Biochemist: The target is a DNA-binding transcriptional regulator of the ArsR family, from Mycobacteriales.

Target sequence: MGRASADPPHTPSLVHPAAPDQAHLDAATGTFRMLSDPTRLHILWLLADAEADVSALIEAVGASRTAVSQHLAKLRFTGLVETRREGRRIIYRIRDGHLARLVREGLNHADHVVTGEPPHS

Starting minibinder: SGKAIKALESFLETALEQDKEPSADAADAKIGFIQVILEEIETGKEKLSFEKRRIILEKALELLEKGKDPADEEEYKATIKKVKSALQ

The predicted pose of the binder on its target:
Amino acid sequence: MGRASADPPHTPSLVHPAAPDQAHLDAATGTFRMLSDPTRLHILWLLADAEADVSALIEAVGASRTAVSQHLAKLRFTGLVETRREGRRIIYRIRDGHLARLVREGLNHADHVVTGEPPHS
Amino acid sequence: SGKAIKALESFLETALEQDKEPSADAADAKIGFIQVILEEIETGKEKLSFEKRRIILEKALELLEKGKDPADEEEYKATIKKVKSALQ
Repeated sequence: MGRASADPPHTPSLVHPAAPDQAHLDAATGTFRMLSDPTRLHILWLLADAEADVSALIEAVGASRTAVSQHLAKLRFTGLVETRREGRRIIYRIRDGHLARLVREGLNHADHVVTGEPPHS
Repeated sequence: SGKAIKALESFLETALEQDKEPSADAADAKIGFIQVILEEIETGKEKLSFEKRRIILEKALELLEKGKDPADEEEYKATIKKVKSALQ
């Protein structure tokens, strides 16, 4: 068995120009930590589809007003959602389309795990 | 290290802007904000100086007193009590 394994020794800056630094790892894991709560994940999935006020989210997720409001505040504090005032309503939306795609892909993956179906048959 | 402090201050400024016209949604958002602030002060990764902690909590108390919605009176009372206890 012959192998051509004489590649030169690599350095991160020469071989892997886009390796994540600690700041990017911290930001990414912070995002994943926010996604790891089932109610917050459900809220984000709804917001990936359309912006909503707190009443619509309460109805959809079936959690208490207090719990939904606290989850939304955590999502705002971490910068994952933003708000605008629309008359007497506070409208919540996902700030970053990458986050919306991440949430959808995570739940698409979970669907394959739960159903056992091939990813894109 | 000052990143968490700046985030808390920006958070309070946003709440003040949204409280210019009281509503049930604004009250919910404000209570949620204060609960996050209390959690970050108690369990956050960044330790605040005594003076910064006091400034943030006093602003939070001012926010709770302004624009209070009578329909949420019990939740406001509970939140005010928590903030006042944290100021001791």

Structural biologist: Every structure and every effect on binding that I describe is computed, with no experiment behind it.

Biochemist: Should I prioritize swapping the binder's serine 23 to alanine?

Structural biologist: Ser23, in a loop, rests against the target's Arg88 and hydrogen-bonds to its backbone. Deprioritize the swap; predicted binding falls. The mutant has no reliable placement on the target. Alanine lacks the hydroxyl, so losing that hydrogen bond is the likely cost.

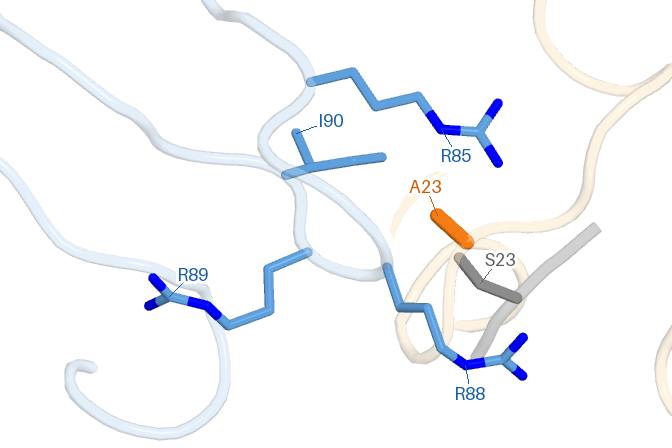
Serine 23 to alanine, with the old side chain gray, the new one orange, and target residues Arg85, Arg88, Arg89 and Ile90 blue. Throughout, dashed lines are the polar contacts of just the one model drawn; the description keeps to bonds found in a majority of the models.

Biochemist: Does aspartate 25 to tryptophan, with glutamate 40 to lysine, improve binding?

Structural biologist: Both are in the binder's second helix. Asp25 touches the target's Arg89 and Ile90, hydrogen-bonds to the Ile90 backbone and lies near the like-charged Asp53. Glu40 meets target Phe77. No, predicted binding is far worse, and no dependable complex emerges. Tryptophan may be too bulky there, but either swap could be responsible.

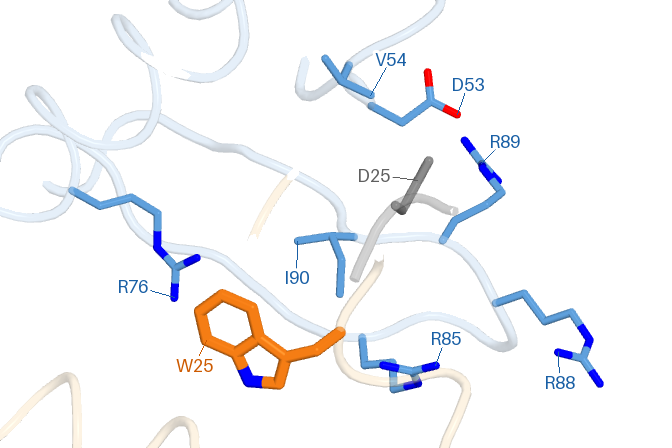
Aspartate 25 to tryptophan, overlaid on the earlier design's pose near target Asp53, Arg89 and Ile90.

Biochemist: Would proline 22 to aspartate plus glutamate 39 to glutamine make the binder better?

Structural biologist: Pro22, in the loop, has a backbone hydrogen bond with target Arg88, and Glu39, in helix 2, forms a salt bridge with target Lys74. Probably not; the prediction looks worse, and the binder's position is uncertain. Removing proline may loosen the loop, while glutamine lacks the charge for the bridge. I can't separate the two.

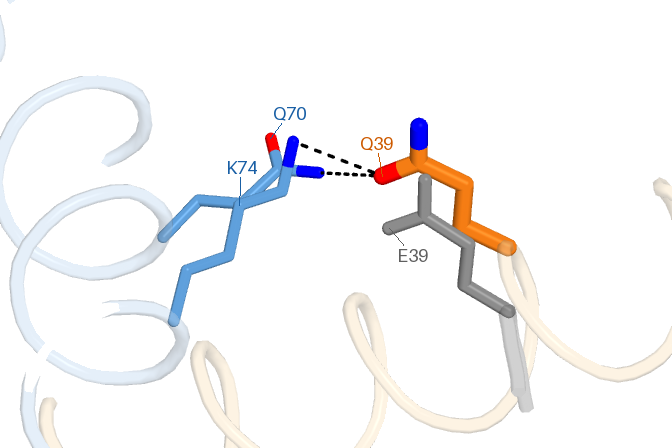
Glutamate 39 to glutamine, beside target Gln70 and Lys74.

Biochemist: My colleague thinks serine 23 to threonine with aspartate 28 to serine weakens binding. Is that true?

Structural biologist: Ser23 holds the target's Arg88, while Asp28, in helix 2, lies against target Arg65 in a salt bridge. Yes, the prediction agrees with your colleague, and it offers no trustworthy bound structure. Serine gives up the charge pairing, and threonine's extra methyl might crowd the loop, so either could hurt.

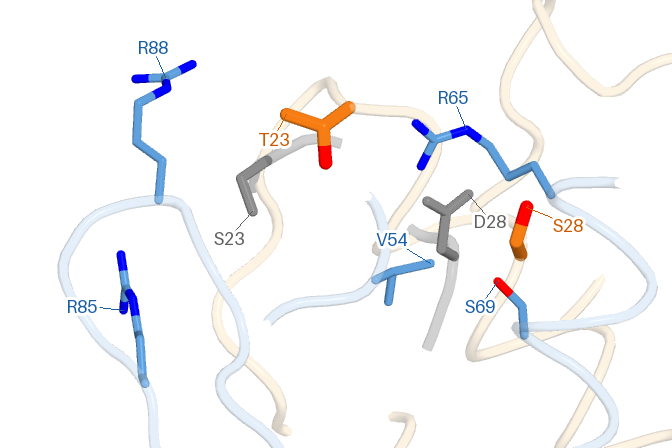
Aspartate 28 to serine and serine 23 to threonine, with target residues including Arg65 and Arg88.

Biochemist: Should alanine 7 to methionine be a priority?

Structural biologist: Ala7, in the binder's first helix, touches target Phe77. Yes; predicted binding rises, and this mutant becomes the working design. Met7 meets the same ring, and its longer nonpolar side chain probably covers it better. The gain comes even though binder Leu8 and Val36 leave Phe77, and binder Phe11 leaves target Arg76.

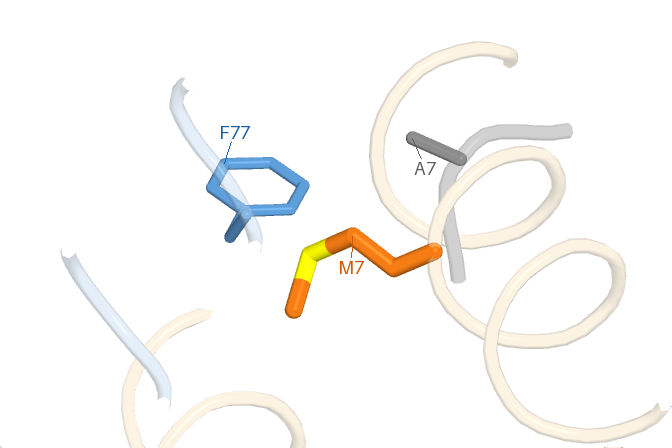
Alanine 7 to methionine beside target Phe77, with the old binder overlaid on the new pose.

Biochemist: Quick question: does glutamine 35 to lysine with glutamate 75 to arginine help?

Structural biologist: Gln35, in helix 2, lies against target Thr66 and Gln70, and Glu75, in helix 4, just grazes Thr66. No, modelled binding is far worse. Lys35 keeps only Gln70, and Arg75 brushes target Arg65. Added positive charge may be unwelcome on this basic surface, though the pair doesn't tell us which swap matters.

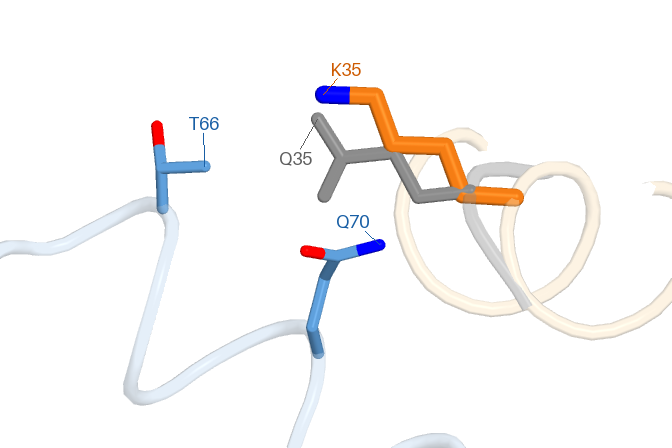
Glutamine 35 to lysine, with target Thr66 and Gln70.

Biochemist: Would glutamine 18 to arginine and aspartate 25 to lysine improve the binder?

Structural biologist: Gln18, in helix 1, has a backbone hydrogen bond with target Arg85 and touches Ile90. Asp25 still sits against target Arg89 and Ile90, near Asp53. Probably not; the prediction is far worse, with no convincing docking. Lysine might seem a good partner for Asp53, but it cannot accept a hydrogen bond as aspartate can, and both new charges may be repelled by the target's arginines.

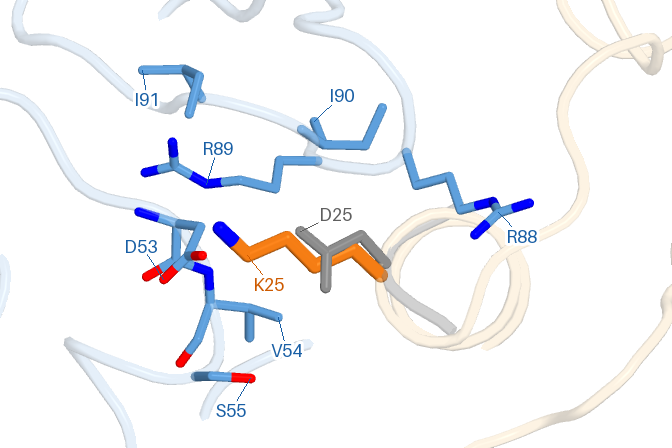
Aspartate 25 to lysine, superimposed on the earlier design's pose near target Asp53, Arg89 and Ile90.

Biochemist: Does glutamine 35 to leucine bind more poorly than the working design, as my colleague suspects?

Structural biologist: Gln35 contacts the target's Thr66 and Gln70. No, the mutant is predicted to bind far more strongly, and it becomes the working design, with Met7 retained. Leu35 touches only Gln70, so the contacts alone don't explain the gain. Perhaps leucine fits against the hydrocarbon part of Gln70 and is easier to bury than a polar or charged side chain.

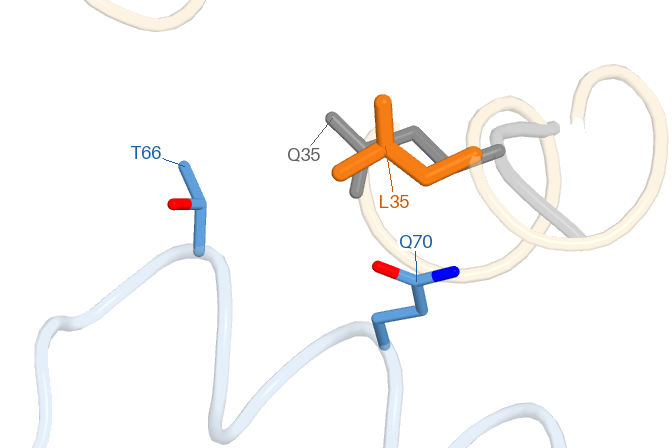
Glutamine 35 to leucine, with target Thr66 and Gln70.

Biochemist: When choosing binders to make, should I favor valine 36 to glutamine?

Structural biologist: Val36, in helix 2, nestles among target Gln70, Ala73 and Lys74. No; expected binding falls sharply, and the mutant can't be placed with confidence. That spot probably suits a compact nonpolar group, whereas glutamine is longer and needs hydrogen-bond partners.

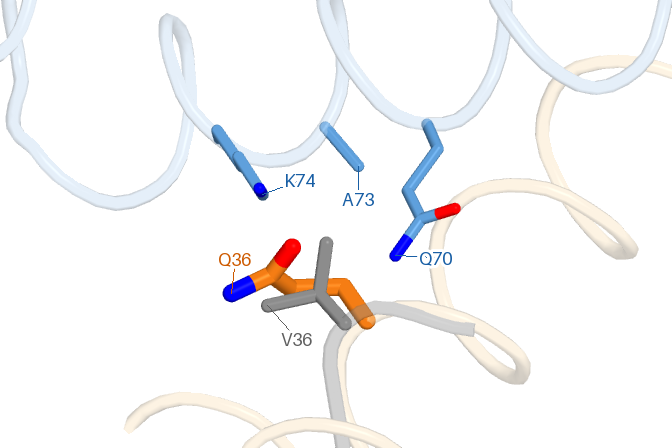
Valine 36 to glutamine, among target Gln70, Ala73 and Lys74.

Biochemist: Does glutamate 75 to leucine make it bind better?

Structural biologist: In the working design, Glu75 rests against target Thr66. No, predicted binding is worse. Leu75 only skims target Arg65 and Thr66, although binder Leu35 picks up Thr66. Leucine may bury too little surface here to repay the loss of a polar side chain.

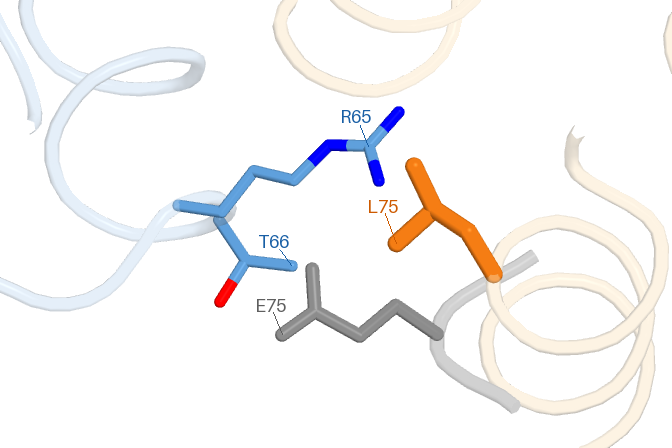
Glutamate 75 to leucine, near target Arg65 and Thr66.

Biochemist: Would phenylalanine 33 to tyrosine together with glutamate 39 to tyrosine be an improvement?

Structural biologist: Phe33, in helix 2, lies on target Ala73 and Arg76. Glu39 pairs with target Lys74 and now also hydrogen-bonds to Gln70. Probably not; the computed result is far worse, without a settled binding mode. A buried hydroxyl at 33, a lost salt bridge at 39, or both could account for it.

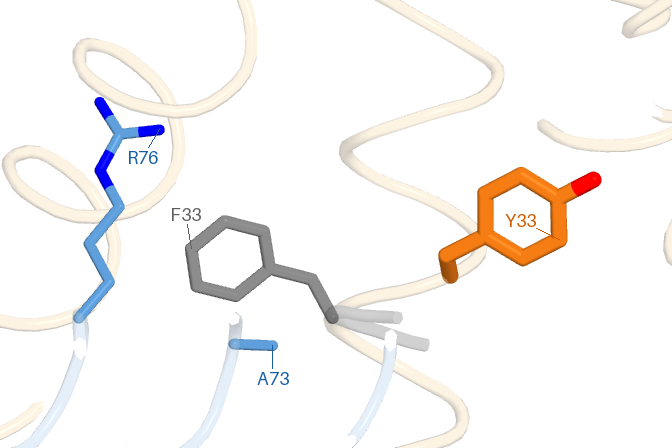
Phenylalanine 33 to tyrosine, set on the earlier design's pose beside target Ala73 and Arg76.

Biochemist: My colleague expects weaker binding from methionine 7 to leucine plus glutamate 75 to arginine. Do you agree?

Structural biologist: Met7 touches target Phe77, and Glu75 touches target Thr66. No, predicted binding is stronger, and both swaps join Leu35 in the working design. Leu7 stays on Phe77, which binder Ser10 and Phe33 now reach too. Binder Glu17 gains a salt bridge to target Arg76, while Glu39 loses its hydrogen bond to target Gln70. Arg75 lies near the target's like-charged Arg65. Better packing around Phe77 may outweigh that repulsion, but neither swap can be credited alone.

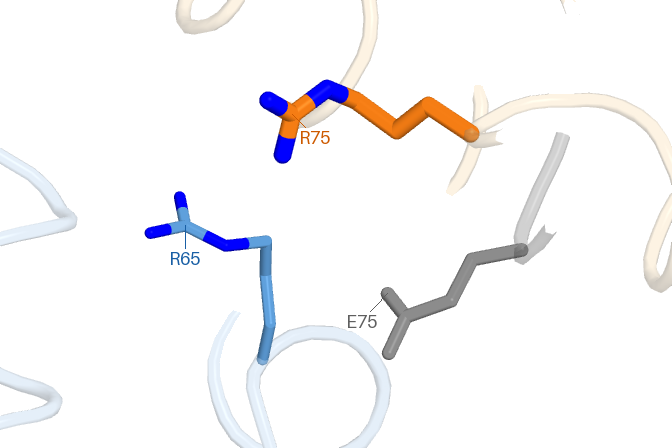
Glutamate 75 to arginine near target Arg65, with the old binder superimposed on the new pose.

Biochemist: Should I prioritize glutamate 58 to glutamine?

Structural biologist: Glu58, in helix 3, has no consistent contact with the target. There's no particular reason to; predicted binding is about the same, so the working design stays. Gln58 makes no lasting contact either, which probably explains the indifference.

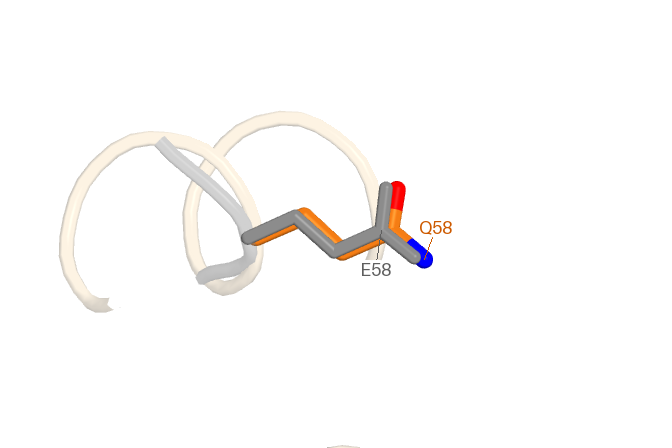
Glutamate 58 to glutamine, with no target residue close enough to draw.

Biochemist: Does aspartate 28 to arginine strengthen binding?

Structural biologist: Asp28 still forms its salt bridge with target Arg65. No, modelled binding is far weaker, and the bound arrangement is unclear. The swap presumably turns attraction into repulsion. That fits the earlier loss when Ser28 comes paired with Thr23.

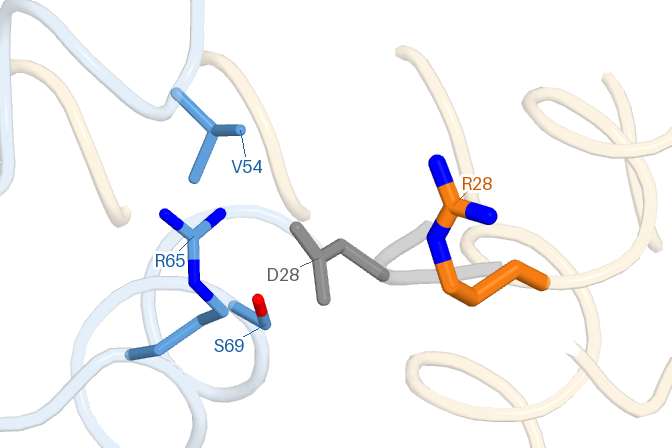
Aspartate 28 to arginine, overlaid on the earlier design's pose near target Val54, Arg65 and Ser69.

Biochemist: Would threonine 14 to glutamine make a better binder?

Structural biologist: Thr14, in helix 1, hydrogen-bonds to target Arg76. Probably not; it looks worse in the prediction. Gln14 finds no steady partner, and binder Lys6, Glu17 and Gln18 lose their links to target Phe77, Arg76 and Ile90, respectively. Binder Phe11 gains Phe77 and Glu39 regains target Gln70, apparently without compensating. Glutamine may be too long to reproduce threonine's hydrogen bond.

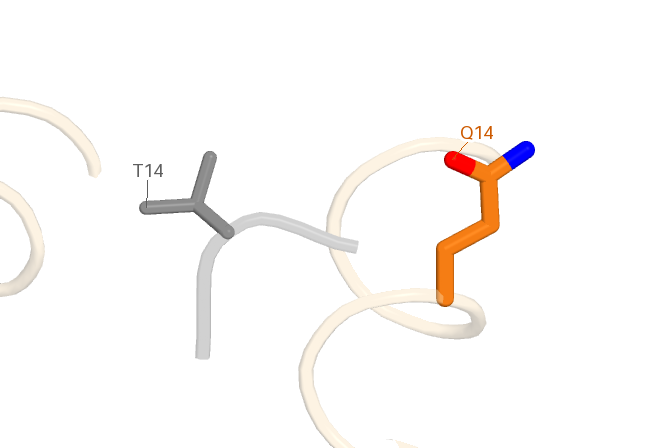
Threonine 14 to glutamine, with the old binder overlaid on the new pose and no target residue near enough to draw.

Biochemist: Is my colleague justified in thinking alanine 26 to tryptophan binds more poorly?

Structural biologist: Ala26, in helix 2, makes only glancing contact with target Ile90. Yes, predicted binding is far poorer. Trp26 does lie against target Arg85 and Ile90, binder Leu8 and Phe11 reach target Phe77 and Arg76, respectively, and binder Glu21 forms a salt bridge with target Arg88. But binder Lys6 and Ser10 leave Phe77, and Thr14 loses its hydrogen bond to Arg76. The large ring may shift how helix 1 sits, costing more than the new contacts bring.

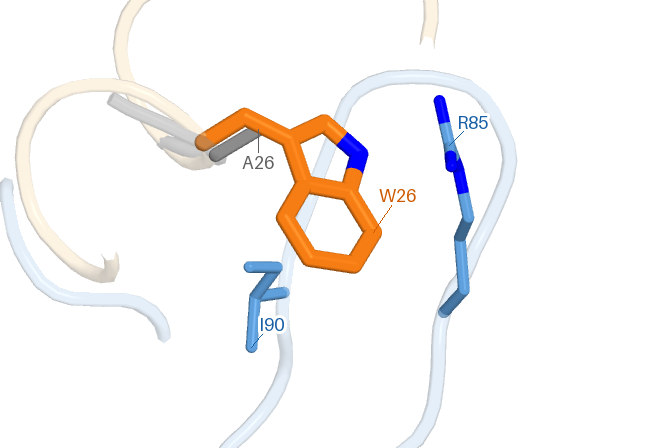
Alanine 26 to tryptophan, beside target Arg85 and Ile90.

Biochemist: Which design comes out best overall?

Structural biologist: The one with leucine at 7, leucine at 35 and arginine at 75. It is predicted to bind far better than the start, and its interface is modelled with confidence.

Final sequence: SGKAIKLLESFLETALEQDKEPSADAADAKIGFILVILEEIETGKEKLSFEKRRIILEKALELLEKGKDPADEERYKATIKKVKSALQ

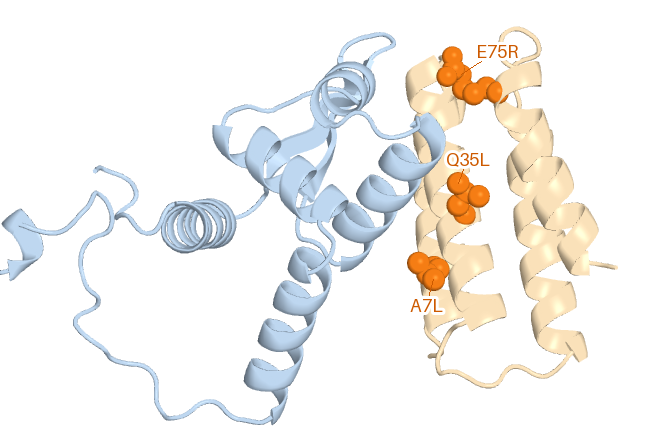
The whole final complex, with the target pale blue, the binder pale orange, and side chains that differ from the start as orange spheres.

Biochemist: So what does this target want from a binder?

Structural biologist: The predictions favor nonpolar side chains along the target's helix from Gln70 to Phe77: leucine or methionine at binder position 7, leucine at 35 and a compact valine at 36. Around these, they favor short polar groups, with Thr14 bonding to target Arg76, Ser23 to the backbone of target Arg88, and Asp28 pairing with target Arg65. Binder Asp25, Phe33 and Glu39 also look worth keeping, though that evidence comes only from double mutants, and arginine at 75 is favored only in the mutant that also brings Leu7.

They argue against reversing the charge at 28, putting glutamine at 14 or 36, placing leucine at 75, or wedging tryptophan in at 26. Treat new positive charge in helix 2 with particular caution, since that helix faces a surface already rich in basic residues.